Refining a minibinder against the UPF0102 protein A2103_01785

The starting design was a 65-residue minibinder with four strands and a helix. It sat with its first strand paired alongside a strand of the target, the UPF0102 protein A2103_01785 from Gammaproteobacteria, and its other strands against a neighbouring target helix.

Target sequence: MNAAGRERKTTYVLGREAEQAAYYFLQEQGLKPAEQNYRSPLGEIDLIMVDCDIYVFVEVRFRDESASVSGIETITATKQRRVIKTALHYLQTNRLLHKVRCRFDVIGVERNHNAFKFRWIKNAFMAK

Starting design: DLEAVFRPIRLDDDGLSLASLNPDGTITVITLPARGRPPRARRVRPDDPEYARIRRAIDEVDRRQ

In silico complex, binder last:
């Protein structure tokens, strides 16, 4: 396997592994799992977790370190609206709408040479 | 807000392990098994027999930059 092929394959695998690592990192921090890669006609949510009685909708952003902006600050209003609509769909489908509190978090994942830097931002944006 | 740096390391486990050195000196290890088994997370304390080995693996990754 040549260096170019090995590097591309490693990057591709680590992207998916970084999302899984975020999922288990959040569990180690005390959040309970609910769903991964939830899809609706309105959009997708990467991770759905529960923090005590609060439903936590998490966007996982993978960024190269050379990017000048953290993943939190690059989530557009359009993307935020899609995540919020998808979260409402989840809550409605599971008969949780108006029965539970929720919040929207972001985990930024940056590749820094041979490591991954995770930054977990609670309440990164609000549903209004 | 919480930050963590995870290094891909090789342990005697079946799969990729990601290790982060916590501010309190413990190590968080997340193992992603290759055979479709569920991922695992654990916290390794300095007095754990495997701590020194994991710490050396972290240092080796940091040296490769």
């Amino acid at each position: 396997m040549n260096a170019a092929g090995r590097e591309r394959k490693t990057t591709y695998v680590l992207g998916r592994e970084a999302e899984q690592a975020a999922y288990y990192f959040l569990q180690e921090q005390g959040l309970k799992p609910a769903e991964q890669n939830y899809r609706s006609p309105l959009g997708e949510i990467d991770l759905i977790m529960v923090d005590c009685d609060i439903y936590v909708f998490v966007e996982v952003r993978f960024r190269d370190e050379s990017a000048s902006v953290s993943g939190i600050e690059t989530i557009t209003a359009t993307k935020q609206r899609r995540v919020i609509k998808t979260a409402l769909h989840y809550l409605q489908t599971n008969r949780l709408l108006h029965k539970v509190r929720c919040r929207f978090d972001v985990i930024g994942v940056e590749r820094n040479h041979n490591a991954f830097k995770f930054r977990w931002i609670k309440n990164a944006f609000m549903a209004k | 807000d919480l930050e963590a740096v995870f290094r891909p390391i090789r342990l005697d486990d079946d799969g990729l392990s990601l290790a982060s050195l916590n501010p309190d000196g413990t190590i968080t290890v997340i193992t992603l098994p290759a055979r479709g088994r569920p991922p695992r997370a654990r916290r390794v304390r300095p007095d754990d027999p495997e701590y020194a080995r994991i710490r050396r693996a972290i240092d080796e990754v940091d040296r490769r930059q």

The binder's Leu2, Ala4 and Phe6 formed backbone hydrogen bonds with the target's Trp120, Phe118 and Phe116, and their side chains gathered around target Phe25. Binder Leu16, Ile30 and Leu32 lay along the target helix, where binder Arg43 made a salt bridge to Glu28. All structures and effects here come from a prediction model, and real binding may differ.

Round 1 tried R43L/Q65R, and predicted affinity decreased. Binder Arg43 had paired with target Glu28, while binder Gln65 had only grazed target His113 and Asn114. The variant could not be placed reliably, so its contacts are unknown. Losing the charge pair is a plausible cause, though the mutations were not separated. The starting design remained the running best.

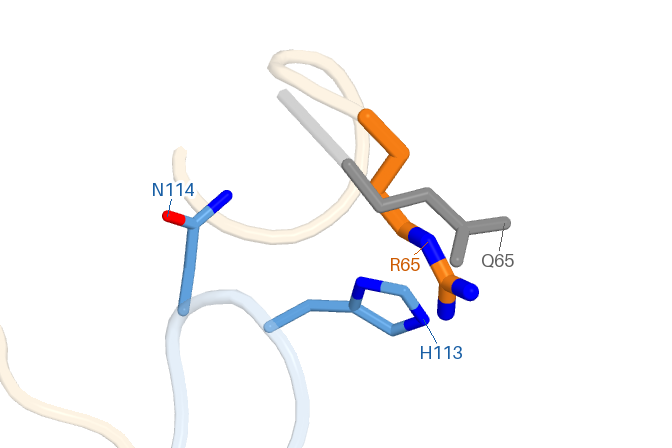
Q65R overlaid on the earlier pose, with the old side chain in gray, the new one in orange and target His113 and Asn114 in blue. The close-ups each come from a single predicted structure, whose polar contacts are dashed; the discussion ignores those that don't recur across predictions.

In round 2, P8K was predicted to strengthen binding greatly. Pro8, in the binder's first strand, had simply rested on target Asn114. Lysine added a backbone hydrogen bond to that residue, packing against target Phe116 and a salt bridge to target Glu17. Proline has no backbone NH to donate, so replacing it probably let the strand pairing extend. P8K was carried forward.

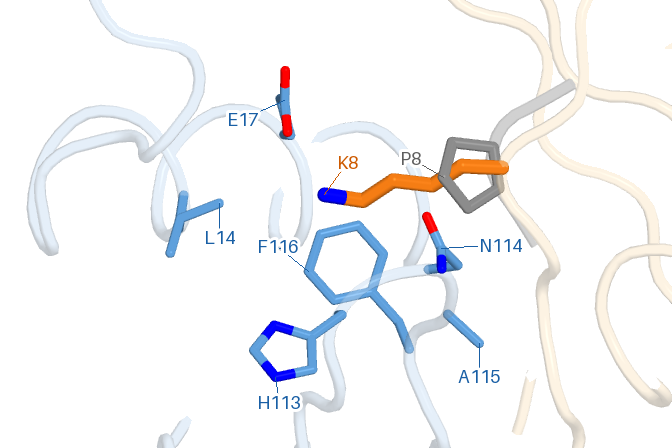
P8K, with target residues including Glu17, Asn114 and Phe116.

Round 3 combined E3V/R10P, which left predicted affinity about the same. In the binder's first strand, Val3 lay against target Arg119 as glutamate had, and also touched target Lys117. Binder position 10, in a loop, had no lasting contact as either arginine or proline. Neither mutation was kept.

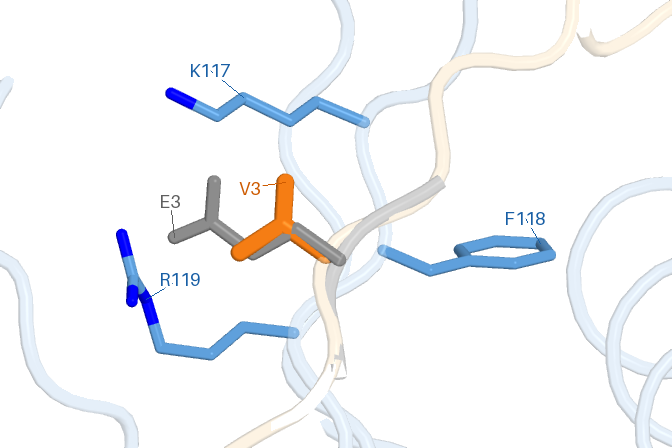
E3V beside target Lys117, Phe118 and Arg119.

With T31V/R42Y in round 4, the modelled interaction got stronger. These positions, in the binder's third and fourth strands, made no steady contact with the target before or after, and contacts elsewhere were both gained and lost, so the interface offers no clear explanation. Valine and tyrosine both suit strands and may have steadied the binder's sheet. The pair joined P8K in the running best.

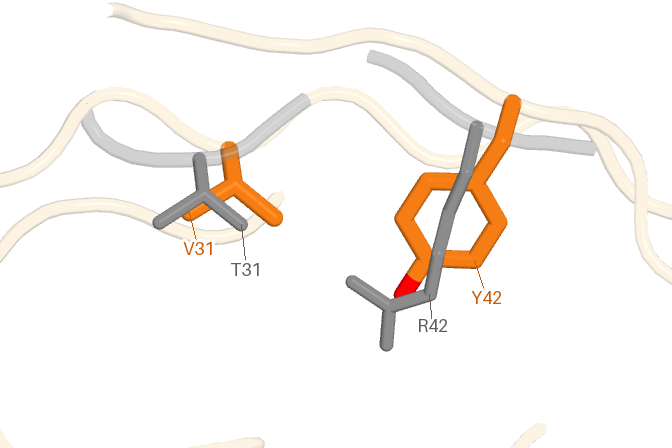
T31V and R42Y, with no target residue close enough to be drawn.

Round 5 made the reversion K8P, and the design was predicted to bind far worse. Binder Lys8 had been hydrogen bonding to the backbone of target His113 and Asn114 and lying against target Phe116, whereas proline only touched Asn114. The salt bridge to target Glu17 was already absent from the running best, which suggests that lysine's value lay more in hydrogen bonding and packing than in that charge pair. Lys8 stayed.

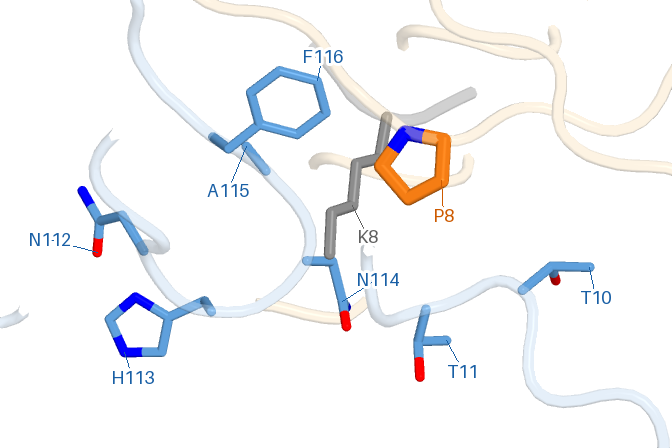
K8P, with target residues including His113, Asn114 and Phe116.

L2F/E3I, in round 6, made little difference to predicted binding. Binder Phe2 kept leucine's contact with target Phe25 and its backbone bond to target Trp120, and added packing on the tryptophan. Binder Ile3 leaned on target Lys117 instead of Arg119. The extra hydrophobic bulk brought no evident benefit, and the pair was dropped.

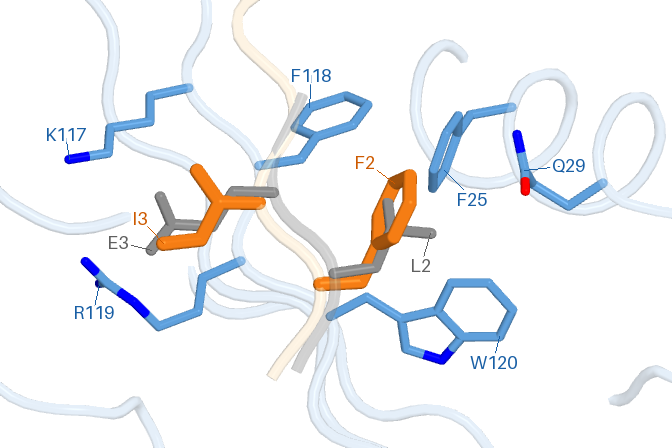
L2F and E3I, with target residues including Phe25, Lys117, Arg119 and Trp120.

Round 7 introduced I30T, and predicted affinity decreased sharply. Ile30, in the binder's third strand, had lain against both Tyr24 and Phe25 of the target helix, while threonine reached only Tyr24. A shorter side chain bearing a hydroxyl is probably a poor match for this aromatic patch. The running best kept its isoleucine.

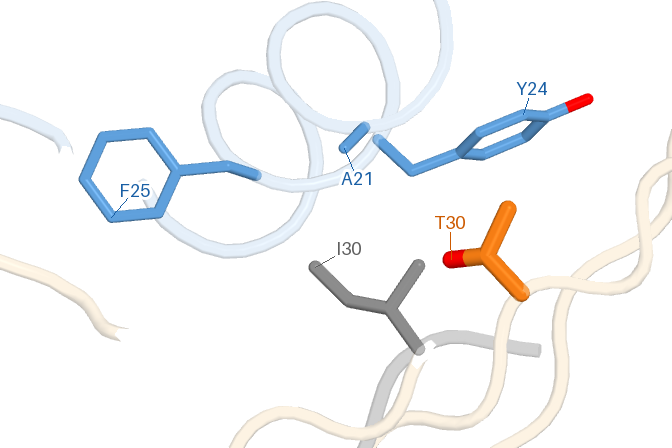
I30T beside target Ala21, Tyr24 and Phe25.

After A41W/R64N in round 8, the modelled interaction was about as strong as before. In the binder's fourth strand, Ala41 had touched target Tyr24, and tryptophan spread to Gln27 and Glu28 of the same helix. Binder Arg64 had only skimmed target Asn114, and asparagine made no steady contact. Covering more of the target was not enough, and both mutations were set aside.

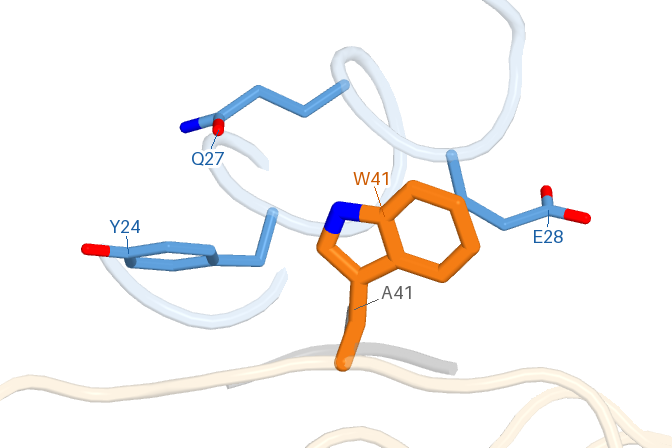
A41W beside target Tyr24, Gln27 and Glu28.

Round 9 tested E3V alone, and predicted affinity held steady. Valine again kept the contact with target Arg119 and picked up target Lys117. Despite those positively charged neighbours, binder position 3 did not appear to need a negative charge. With no gain from the change, Glu3 remained.

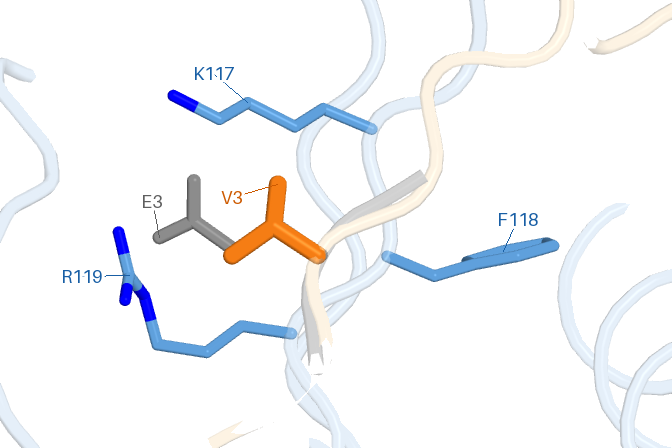
E3V with target Lys117, Phe118 and Arg119.

The I30V variant of round 10 was expected to be a weaker binder. Like threonine, binder Val30 held on to target Tyr24 but lost target Phe25. Valine is about threonine's size but wholly nonpolar, which may explain the milder penalty. Both reach and hydrophobicity seemed to matter here, and the mutation was not kept.

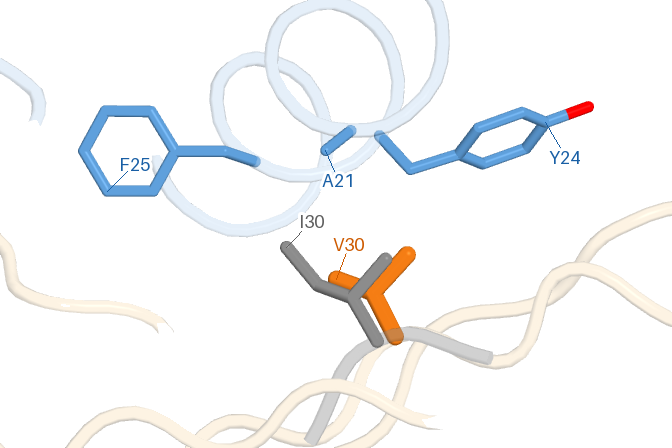
I30V beside target Ala21, Tyr24 and Phe25.

In round 11, L32K was predicted to weaken binding greatly. Leu32, in the binder's third strand, had nestled against Gln20 and Ala21 of the target helix, but lysine only brushed Gln20. An alanine on a helix face offers a small nonpolar surface, which probably suits leucine much better than a flexible, charged chain. Leu32 was retained.

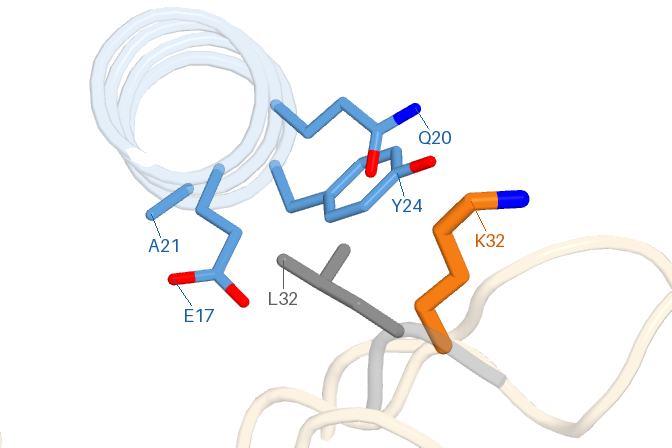
L32K beside target Glu17, Gln20, Ala21 and Tyr24.

Round 12 brought L18F, and the modelled interaction got much weaker. Both leucine and phenylalanine at this site in the binder's second strand touched target Phe116, so the direct contact does not explain the drop. Binder Leu16 did lose its hold on Phe116, and binder Lys8 its packing on target His113, hinting that the larger ring crowded its neighbours. The mutation was discarded.

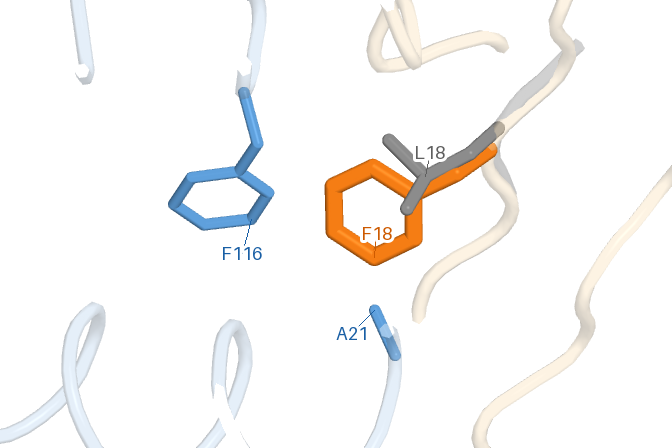
L18F beside target Ala21 and Phe116.

R43Y followed in round 13, and the design was predicted to bind worse. The salt bridge from binder Arg43, in the fourth strand, to target Glu28 gave way to a glancing touch from tyrosine. Together with round 1, this suggests that a positive charge opposite Glu28 was useful. The arginine stayed.

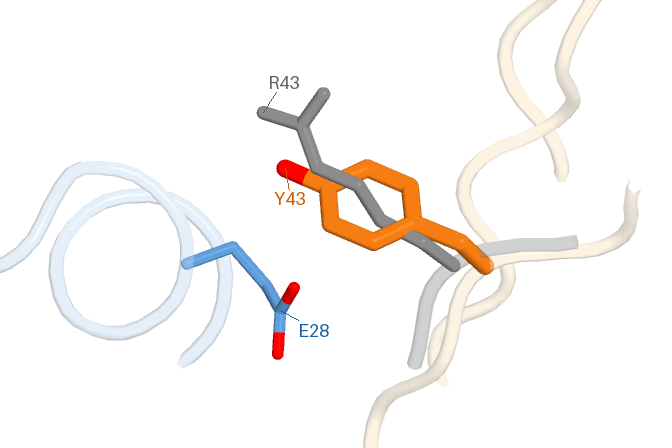
R43Y beside target Glu28.

Round 14 tried T28S, and predicted affinity increased. In the binder's third strand, Ser28 hydrogen bonded to and rested against target Glu28 just as threonine had. Elsewhere, binder Lys8 gained a hydrogen bond to the backbone of target Asn112. The local contacts do not explain the gain, though shedding a methyl group while keeping the hydroxyl may have eased the fit. T28S entered the running best.

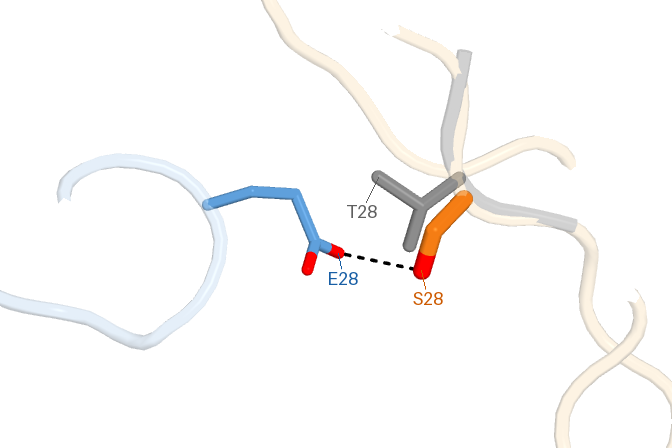
The binder mutation T28S beside target Glu28.

With V61Y in round 15, the modelled interaction got weaker. Val61, in the binder's helix, had sat against target Asn114, and tyrosine did too. Farther away, packing was lost between binder Leu16 and target Glu17, and between binder Arg43 and target Glu28. The bulky ring may have nudged the binder out of position, and it was not adopted.

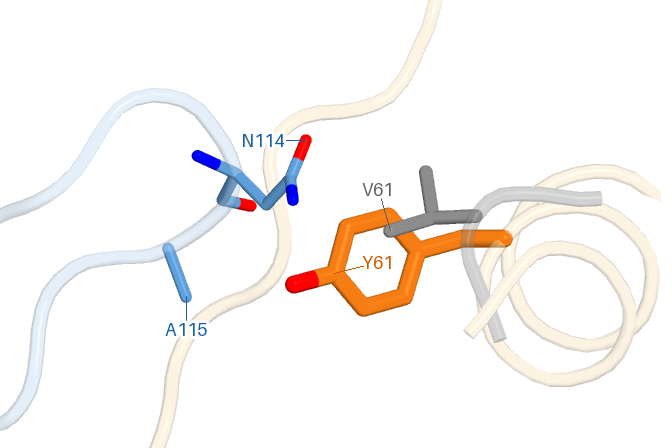
V61Y beside target Asn114 and Ala115.

Round 16 made R7F, with essentially no change in predicted binding. Arginine and phenylalanine alike made only marginal contact with target Asn114 and Ala115. Side chains alternate sides along a strand, so this one probably pointed away from the face used by binder Phe6 and Lys8. The running best was unchanged.

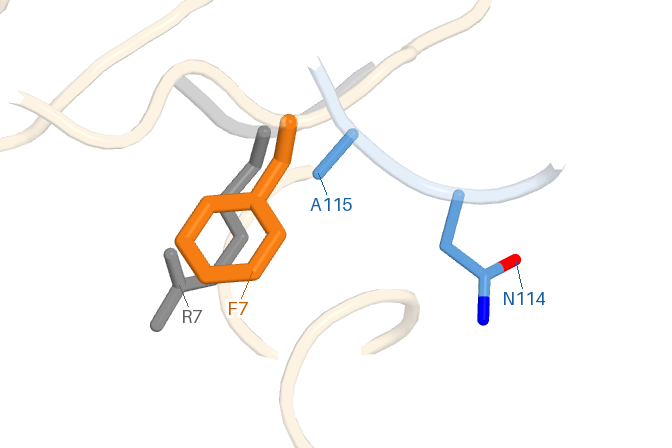
R7F beside target Asn114 and Ala115.

A4V/I30V, in round 17, was expected to give a much weaker binder. Binder Val4 kept alanine's contact with target Phe25 and its backbone bond to target Phe118, and this time binder Val30 reached both target Tyr24 and Phe25. Binder Leu2, however, came off Phe25. Since I30V had cost less in round 10, crowding at position 4 may have added to the loss, but A4V was not tested alone. Neither was kept.

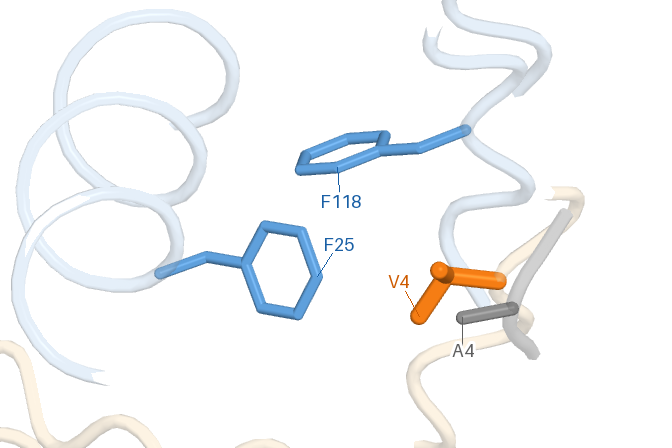
A4V beside target Phe25 and Phe118.

Round 18 introduced I30M, and predicted affinity decreased steeply. Methionine kept isoleucine's contacts with target Tyr24 and Phe25 and even reached target Phe118, while binder Arg43 lost its packing on target Glu28. These contacts hardly explain so large a drop. Alongside the threonine and valine results, it suggests that the site favored isoleucine's particular size and branched, nonpolar shape. Ile30 stayed.

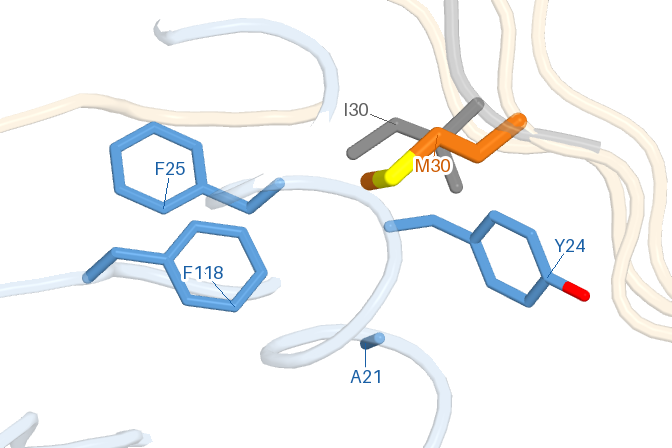
I30M beside target Ala21, Tyr24, Phe25 and Phe118.

The best design overall was the one from round 14, carrying P8K/T28S/T31V/R42Y. It was predicted to bind far better than the starting design, and its interface was modelled with confidence.

Final design: DLEAVFRKIRLDDDGLSLASLNPDGTISVIVLPARGRPPRAYRVRPDDPEYARIRRAIDEVDRRQ

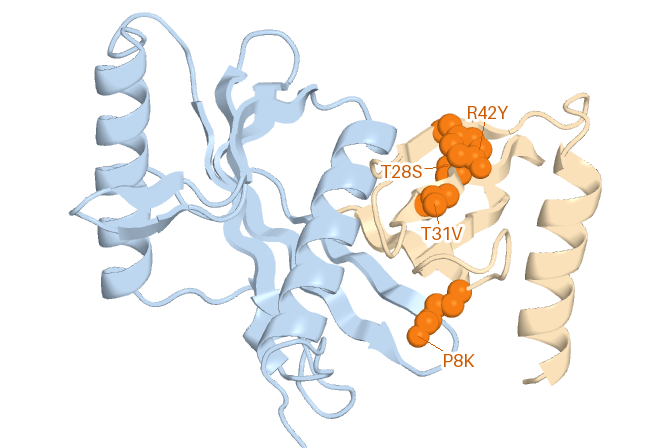
The final complex, with the target in pale blue, the binder in pale orange and the side chains that differ from the start as orange spheres.

For this target, the predictions favor a binder strand that pairs with the target backbone all the way from Trp120 to Asn114. Binder Leu2, Ala4 and Phe6 carried that pairing while surrounding target Phe25 with nonpolar side chains, and position 4 is probably best kept small. Lysine at binder position 8 extended the pairing, and proline there is to be avoided. Binder positions 3 and 7 tolerated the changes tried.

Across the rest of the interface, the predictions favor closely fitted aliphatic side chains: binder Ile30 on target Tyr24 and Phe25, binder Leu32 on target Gln20 and Ala21, binder Leu18 on target Phe116, and binder Val61 on target Asn114. The target's Glu28 was best met by a small hydroxyl from binder Ser28 and a positive charge from binder Arg43. Away from the target, binder Val31 and Tyr42 were favored as a pair. The changes to avoid in the binder are a shorter, polar or more flexible residue at 30, lysine at 32, an aromatic ring at 18 or 61, and loss of the charge at 43.